Binder design against Metschnikowia holo-[acyl-carrier-protein] synthase

Target sequence: MSMVKAIGVDMVKILRITRILQSTHRDRFLSKVLHKKELEVLARSNPERVLQFVAGSWAAKEAVFKTLDRKDQLRFQFRDWYRYNIEGKPNISRVDSFSSDQFLLSISHDGDHLITTVLRLE

Starting minibinder: GISKEQEEILSDFFDPELVEEIKDVFNEELVELILSAMAKVGRIIQFPDDEDIHNKIFRKALKGKLSKKQKKVFKKIKKKAIKKFKEMNAQ

A model of the two together, with the target as the first chain:
């Protein structure tokens, strides 16, 4: 039986992401928040999918950060993590990690807000 | 004193001289508050427009009065931590 080591939750007001994506900071924000593989997916996406993907990815990575111990938090880089889908279900992992830790991800949104929950399993 | 885990984390982040200065003036509780503030700054510094928020986070971390020696060491911690995070972010 897998043991839960931590839980992280993050909630984001989607309008905040809309404003960033409409600002002069858009490209820098995306390059800092998204992994290379996520940027490739984004390049093929329509504007509505872009907003949802960016908000979801950012909130998911914020939630991941909250599950990490202090040493890993101090080395945390958003762009080292990527969100991807398997059979319509969201997943998140760190590409260059040798860690066996698994991170379960759930994403929900309702109106103006998006929430992510991450469970870190051993 | 500070815990073994805290000392290992500080040693990964700062040179040995600063680590000894930290151990000399801060206890385990204060070091944990400092590390918590550093983790928040390291995350937030990755965004382009929040330089003032770094200083706000550090100021709020140790709300009590610091001794003259503690203030001197804390200033070094802030400066070196921000420099290290910016270097990591630029990679």
């Amino acid at each position: 039986m897998s043991m839960v080591k931590a839980i992280g939750v993050d909630m984001v007001k989607i309008l905040r992401i809309t404003r960033i994506l409409q600002s002069t900071h858009r490209d820098r924000f995306l390059s800092k928040v998204l992994h290379k593989k996520e940027l490739e997916v984004l390049a093929r996406s329509n504007p509505e999918r872009v907003l949802q993907f960016v908000a979801g990815s950012w909130a998911a990575k914020e939630a991941v950060f909250k599950t990490l111990d202090r040493k890993d938090q101090l080395r945390f880089q958003f762009r080292d993590w990527y969100r991807y889908n398997i059979e319509g279900k969201p997943n998140i992992s760190r590409v260059d990690s040798f860690s066996s830790d698994q991170f379960l991800l759930s994403i929900s949104h309702d109106g103006d807000h998006l929430i992510t929950t991450v469970l870190r399993l051993e | 004193g500070i815990s073994k885990e805290q000392e290992e984390i500080l040693s990964d982040f700062f040179d040995p001289e600063l680590v000894e200065e930290i151990k000399d003036v801060f206890n385990e509780e204060l070091v944990e508050l400092i590390l918590s503030a550093m983790a928040k700054v390291g995350r937030i510094i990755q965004f382009p427009d929040d330089e003032d928020i770094h200083n706000k986070i550090f100021r709020k971390a140790l709300k009590g009065k610091l001794s003259k020696k503690q203030k001197k060491v804390f200033k070094k911690i802030k400066k070196k931590a921000i420099k290290k995070f910016k270097e990591m972010n630029a990679q």

All structures and binding effects here, however plausible, are computed predictions rather than measurements.

Candidate 1. The replacement is R43->H in binder helix 3, where the arginine forms a salt bridge with target E62 and lies against F65 and F78. In terms of predicted binding, this is a step backward from the starting design, which remains the running best. H43 hydrogen-bonds to E62 and touches target F65, F76 and F78. A short, rigid ring may suit this aromatic site less well than a flexible chain.

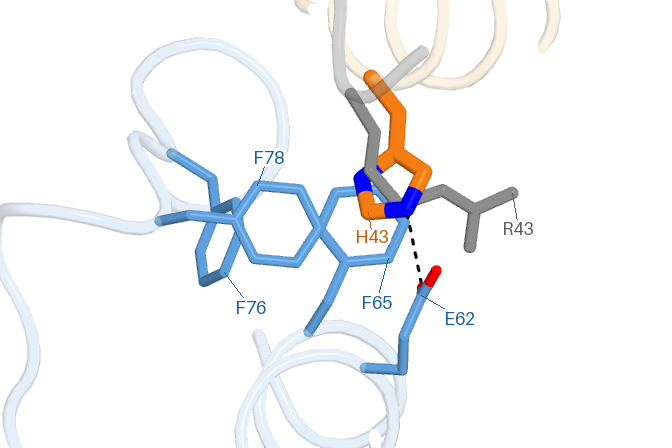
R43->H with target E62, F65, F76 and F78, showing the old side chain in gray, the new one in orange and target residues in blue. Here and below, any dashes link polar atoms that lie close in one sampled model; the description keeps to bonds found in a majority of the models.

Candidate 2. I9->L in helix 1 comes with S36->A and G42->N in helix 3. I9 rests on target R70, S36 grazes it, and G42 has no stable contact. The short version: likely better binding, and this becomes the running best. L9 reaches target R70, K71 and L74, A36 stays peripheral, and N42 hydrogen-bonds to the backbone of Q73, L74 and F76. Both the broader packing and the amide's bonds are plausible contributors.

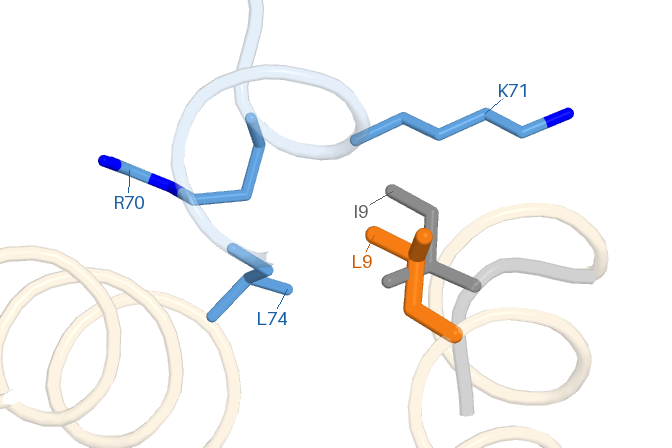
I9->L with target R70, K71 and L74.

Candidate 3. The replacements are L9->I, D12->E and N42->A. L9 covers target R70, K71 and L74, D12 in helix 1 brushes R75, and N42 bonds to the target backbone. Predicted binding worsens, so candidate 2 stays. E12 gains a salt bridge with R75, but I9 and A42 make only glancing contacts. Alanine has no side-chain hydrogen bonds to offer, which may explain the loss, though it is not tested alone.

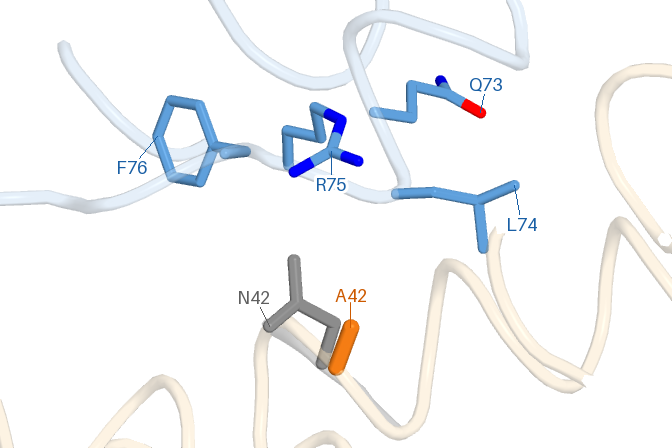
N42->A with target Q73, L74, R75 and F76.

Candidate 4. This combines E32->D and A36->L in helix 3 with K84->R in helix 5. Binder E32 pairs with target R70, A36 skims it, and K84 has no lasting contact. Once these are introduced, the design becomes a weaker binder in the model and is dropped. L36 packs against R70, but the shorter D32 loses the salt bridge, and R84 sits near the like-charged target R75. Either electrostatic change could be costly.

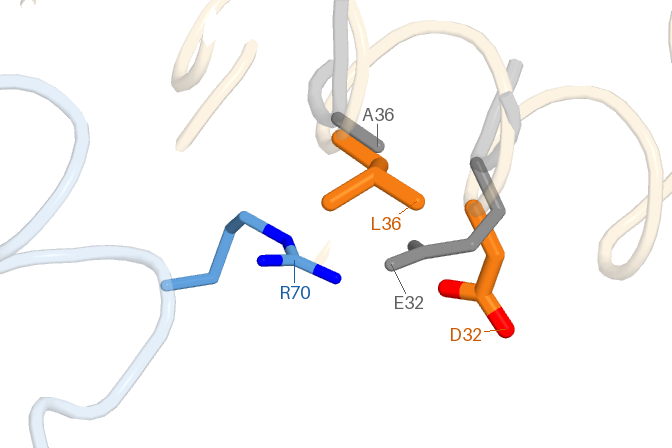
A36->L and E32->D with target R70.

Candidate 5. The replacements are L9->R, A36->P and R43->K. L9 lies on target R70, K71 and L74, A36 grazes R70, and R43 meets E62, F65 and F78. Carrying these, the binder forms a predicted interaction far weaker than that of the running best, which stands. K43 keeps the E62 salt bridge, and P36 touches R70. Proline may distort helix 3, and R9 brings positive charge beside target K71, but the effects cannot be separated.

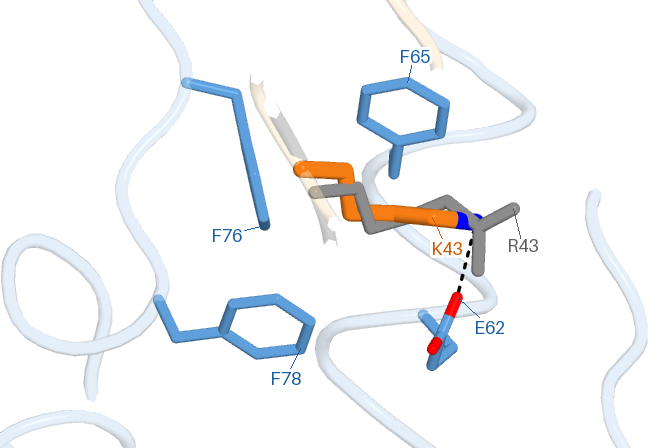
R43->K with target E62, F65, F76 and F78.

Candidate 6. L9->I is made alone, replacing the leucine on target R70, K71 and L74. In terms of predicted binding, it is neither a gain nor a loss, and candidate 2 stays. I9 keeps only K71, so leucine's wider reach seems dispensable. This points toward position 42 in candidates 2 and 3, without isolating it.

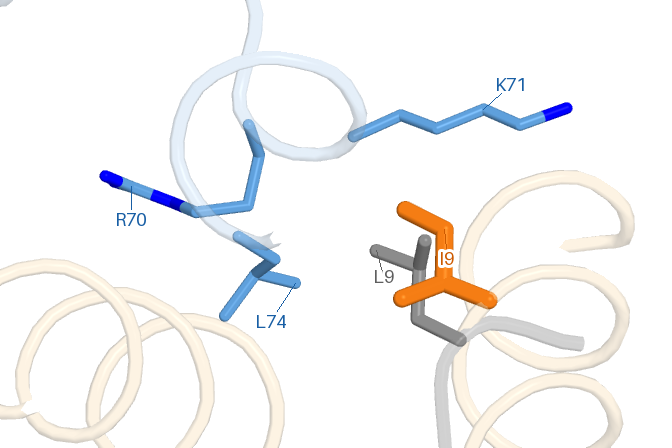
L9->I with target R70, K71 and L74.

Candidate 7. A39->T and F47->N in helix 3 join N89->S in helix 5. A39 touches target Q73 and L74, F47 rests on F29, and N89 makes a backbone hydrogen bond to R79. The short version: likely no change, and none is kept. T39 adds contact with target R70 and S89 hydrogen-bonds to K32, while N47 only skims R16, F29 and W58. The gains may offset the lost aromatic packing.

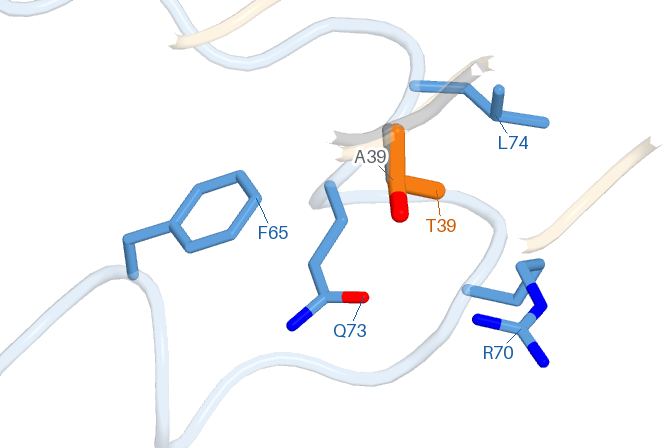
A39->T with target F65, R70, Q73 and L74.

Candidate 8. A90->G removes a methyl group in helix 5 that brushes target R79. Predicted binding holds, and the running best is unchanged. G90 has no stable contact, and binder N89 loses its backbone bond to R79, suggesting that this end of the helix contributes little.

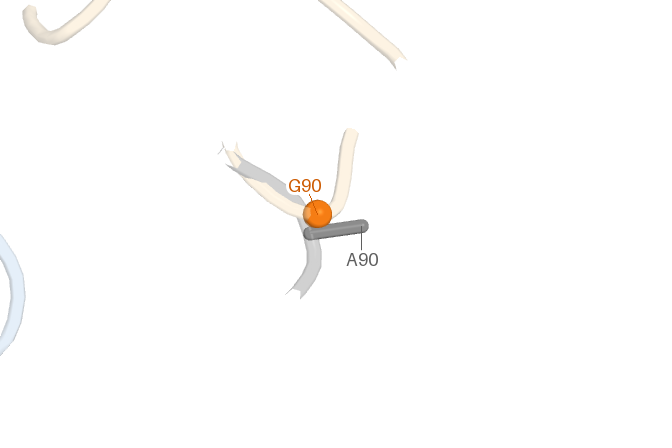
A90->G, with no target residue near enough to draw.

Candidate 9. R43->L replaces the arginine that pairs with target E62 and lies on F65 and F78. Once it is introduced, the modelled binder is neither tighter nor weaker, so R43 stays. L43 gives up the salt bridge but packs against target F65, F76 and F78. Nonpolar packing apparently can substitute for the charge pair, and leucine may fit these rings better than histidine does.

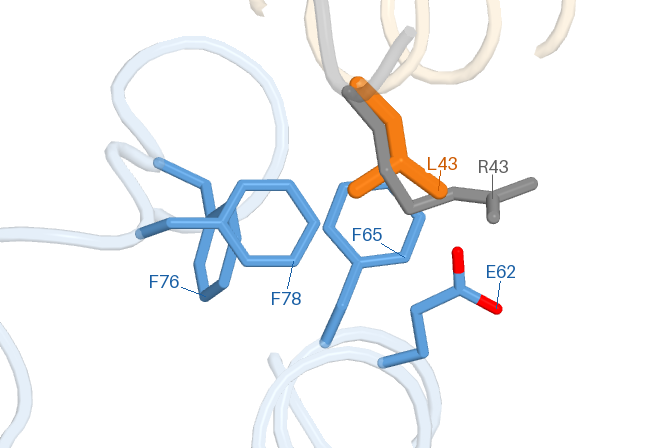
R43->L with target E62, F65, F76 and F78.

Candidate 10. D12->E is paired with K40->E in helix 3. D12 grazes target R75, and K40 grazes F65. Carrying both, the binder forms a predicted interaction stronger than that of candidate 2 and becomes the running best. The longer E12 reaches R75 for a salt bridge, while E40 still only brushes F65. Reversing the charge at 40 may also suit a target surface rich in arginine and lysine.

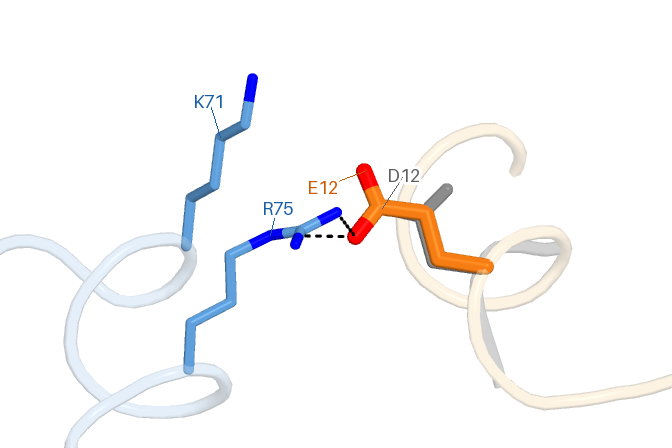
D12->E with target K71 and R75.

Candidate 11. The replacements are A39->V and F47->Y. A39 touches target Q73 and L74, and F47 here sits among F29, V33, W58 and F78. In terms of predicted binding, the pair is a step backward, and candidate 10 stays. Y47 keeps the same partners, while V39 adds target F65 and R70. The contacts do not explain the loss, though crowding by valine or burial of the hydroxyl is possible.

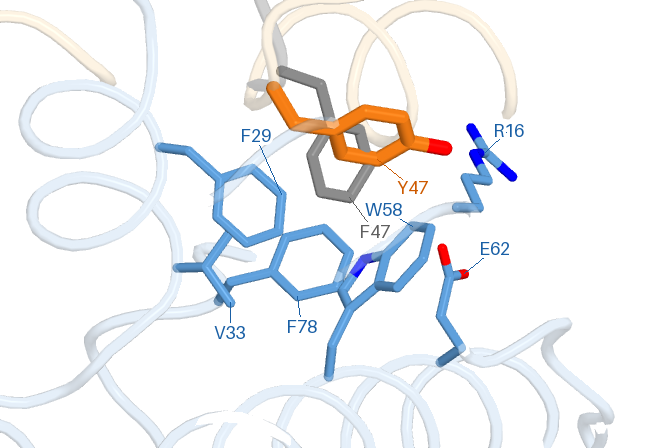
F47->Y with target R16, F29, V33, W58, E62 and F78.

Candidate 12. F13->Y in helix 1 comes with A36->K. F13 lies on target L74, and A36 skims R70. The short version: likely no change, and neither is carried forward. Y13 keeps its packing and hydrogen-bonds to the L74 backbone, while K36 lies against R70. The new bond may merely repay the cost of taking the hydroxyl out of water.

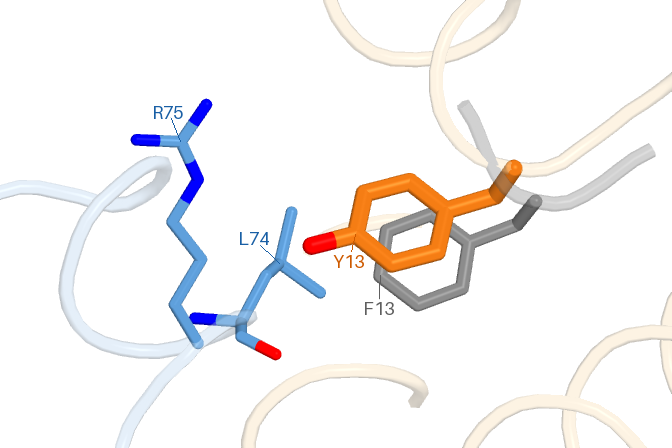
F13->Y with target L74 and R75.

Candidate 13. N89->D replaces an asparagine that touches target K32 and makes backbone hydrogen bonds to K32 and R79. Predicted binding holds, so N89 stays. D89 forms salt bridges with both residues, but near the binder's terminus such pairs are probably too exposed and mobile to add much.

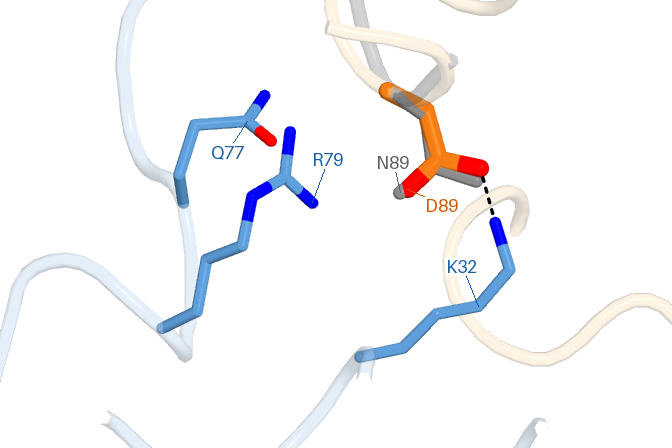
N89->D with target K32, Q77 and R79.

Candidate 14. L35->E in helix 3 is combined with F47->Y. L35 rests on target R70, and F47 on F29, V33, W58 and F78. Once both are introduced, the design is expected to bind neither more tightly nor more weakly, and candidate 10 stays. E35 still lies against R70, and Y47 loses V33 but hydrogen-bonds to target E62. Tyrosine's tolerance here casts some suspicion on V39 in candidate 11, although the tyrosine's contacts differ.

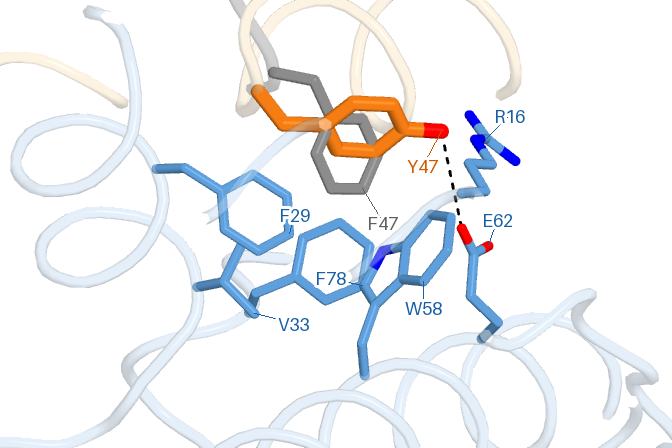
F47->Y with target R16, F29, V33, W58, E62 and F78.

Candidate 15. P48->E changes the loop after helix 3, where the proline touches target H25. Carrying it, the binder forms a predicted interaction stronger than that of candidate 10 and becomes the running best. E48 has no stable target contact, so direct contacts do not explain the gain. A freer loop, or longer-range attraction to target R28, may be responsible.

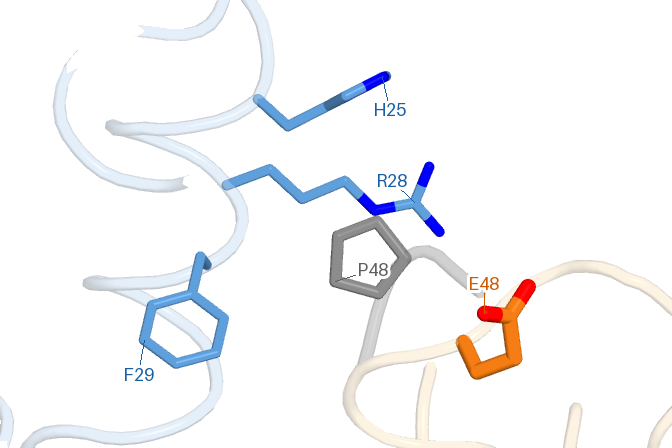
P48->E with target H25, R28 and F29.

Candidate 16. The replacements are E32->D and, in binder helix 5, K71->E. E32 forms a salt bridge with target R70, while binder K71 has no lasting contact. In terms of predicted binding, this is neither a gain nor a loss, and candidate 15 stays. D32 only grazes R70, and E71 makes no steady contact. Either the bridge matters little or the added negative charge compensates, so D32 alone may not explain candidate 4.

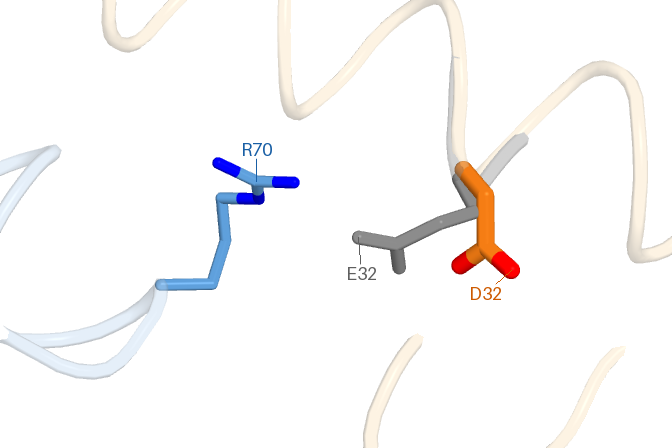
E32->D with target R70.

Candidate 17. E12->D shortens the side chain that pairs with target R75. The short version: likely no change, and E12 stays. D12 loses the salt bridge, while binder M88 regains contact with R75. The bridge therefore seems optional, hinting that K40->E matters in candidate 10, though it is never tested alone.

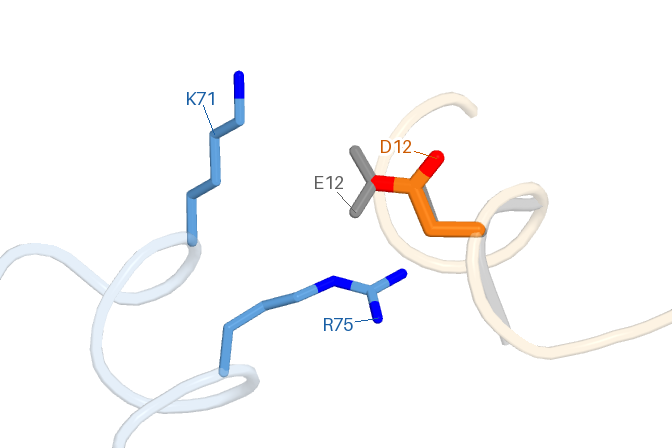
E12->D with target K71 and R75.

The overall best is candidate 15, which carries I9->L, D12->E, S36->A, K40->E, G42->N and P48->E. It is predicted to bind far better than the starting design, with a confidently modelled interface.

Final sequence: GISKEQEELLSEFFDPELVEEIKDVFNEELVELILAAMAEVNRIIQFEDDEDIHNKIFRKALKGKLSKKQKKVFKKIKKKAIKKFKEMNAQ

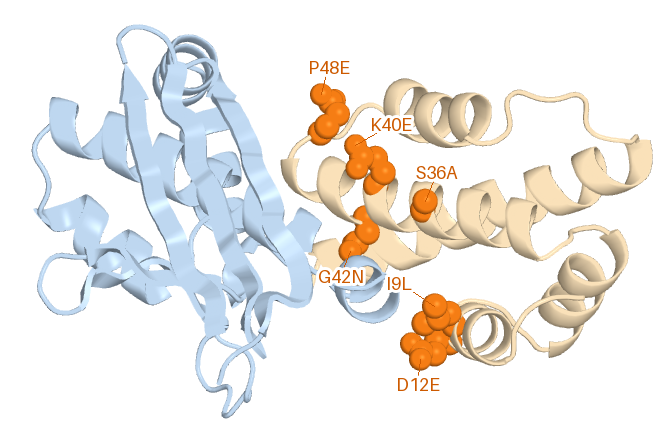
The final complex, with the target in pale blue, the binder in pale orange and side chains that differ from the start as orange spheres.

Against this target, the predictions favor a helix 3 that combines backbone hydrogen bonds with nonpolar packing. Binder N42 offers an amide to the backbone of target Q73, L74 and F76, and Q46, never varied, does so for F76 and F78. Position 43 takes arginine or leucine against target F65 and F78. F47 covers target F29, W58 and F78, though an aromatic there is not essential in every combination. Binder L9, F13 and M38 surround target L74, and isoleucine serves equally at 9.

The predictions also favor acidic residues around this basic surface, with glutamate at 48 the only gain isolated to one replacement. In the final model, binder E12, E32 and D49 pair with target R75, R70 and R28, yet individual salt bridges, where tested, seem to add little. Histidine at 43 is disfavored on its own. Alanine at 42, proline or leucine at 36, valine at 39, arginine at 9 or 84 and lysine at 43 warrant caution, but each appears only in a combination predicted to bind more weakly.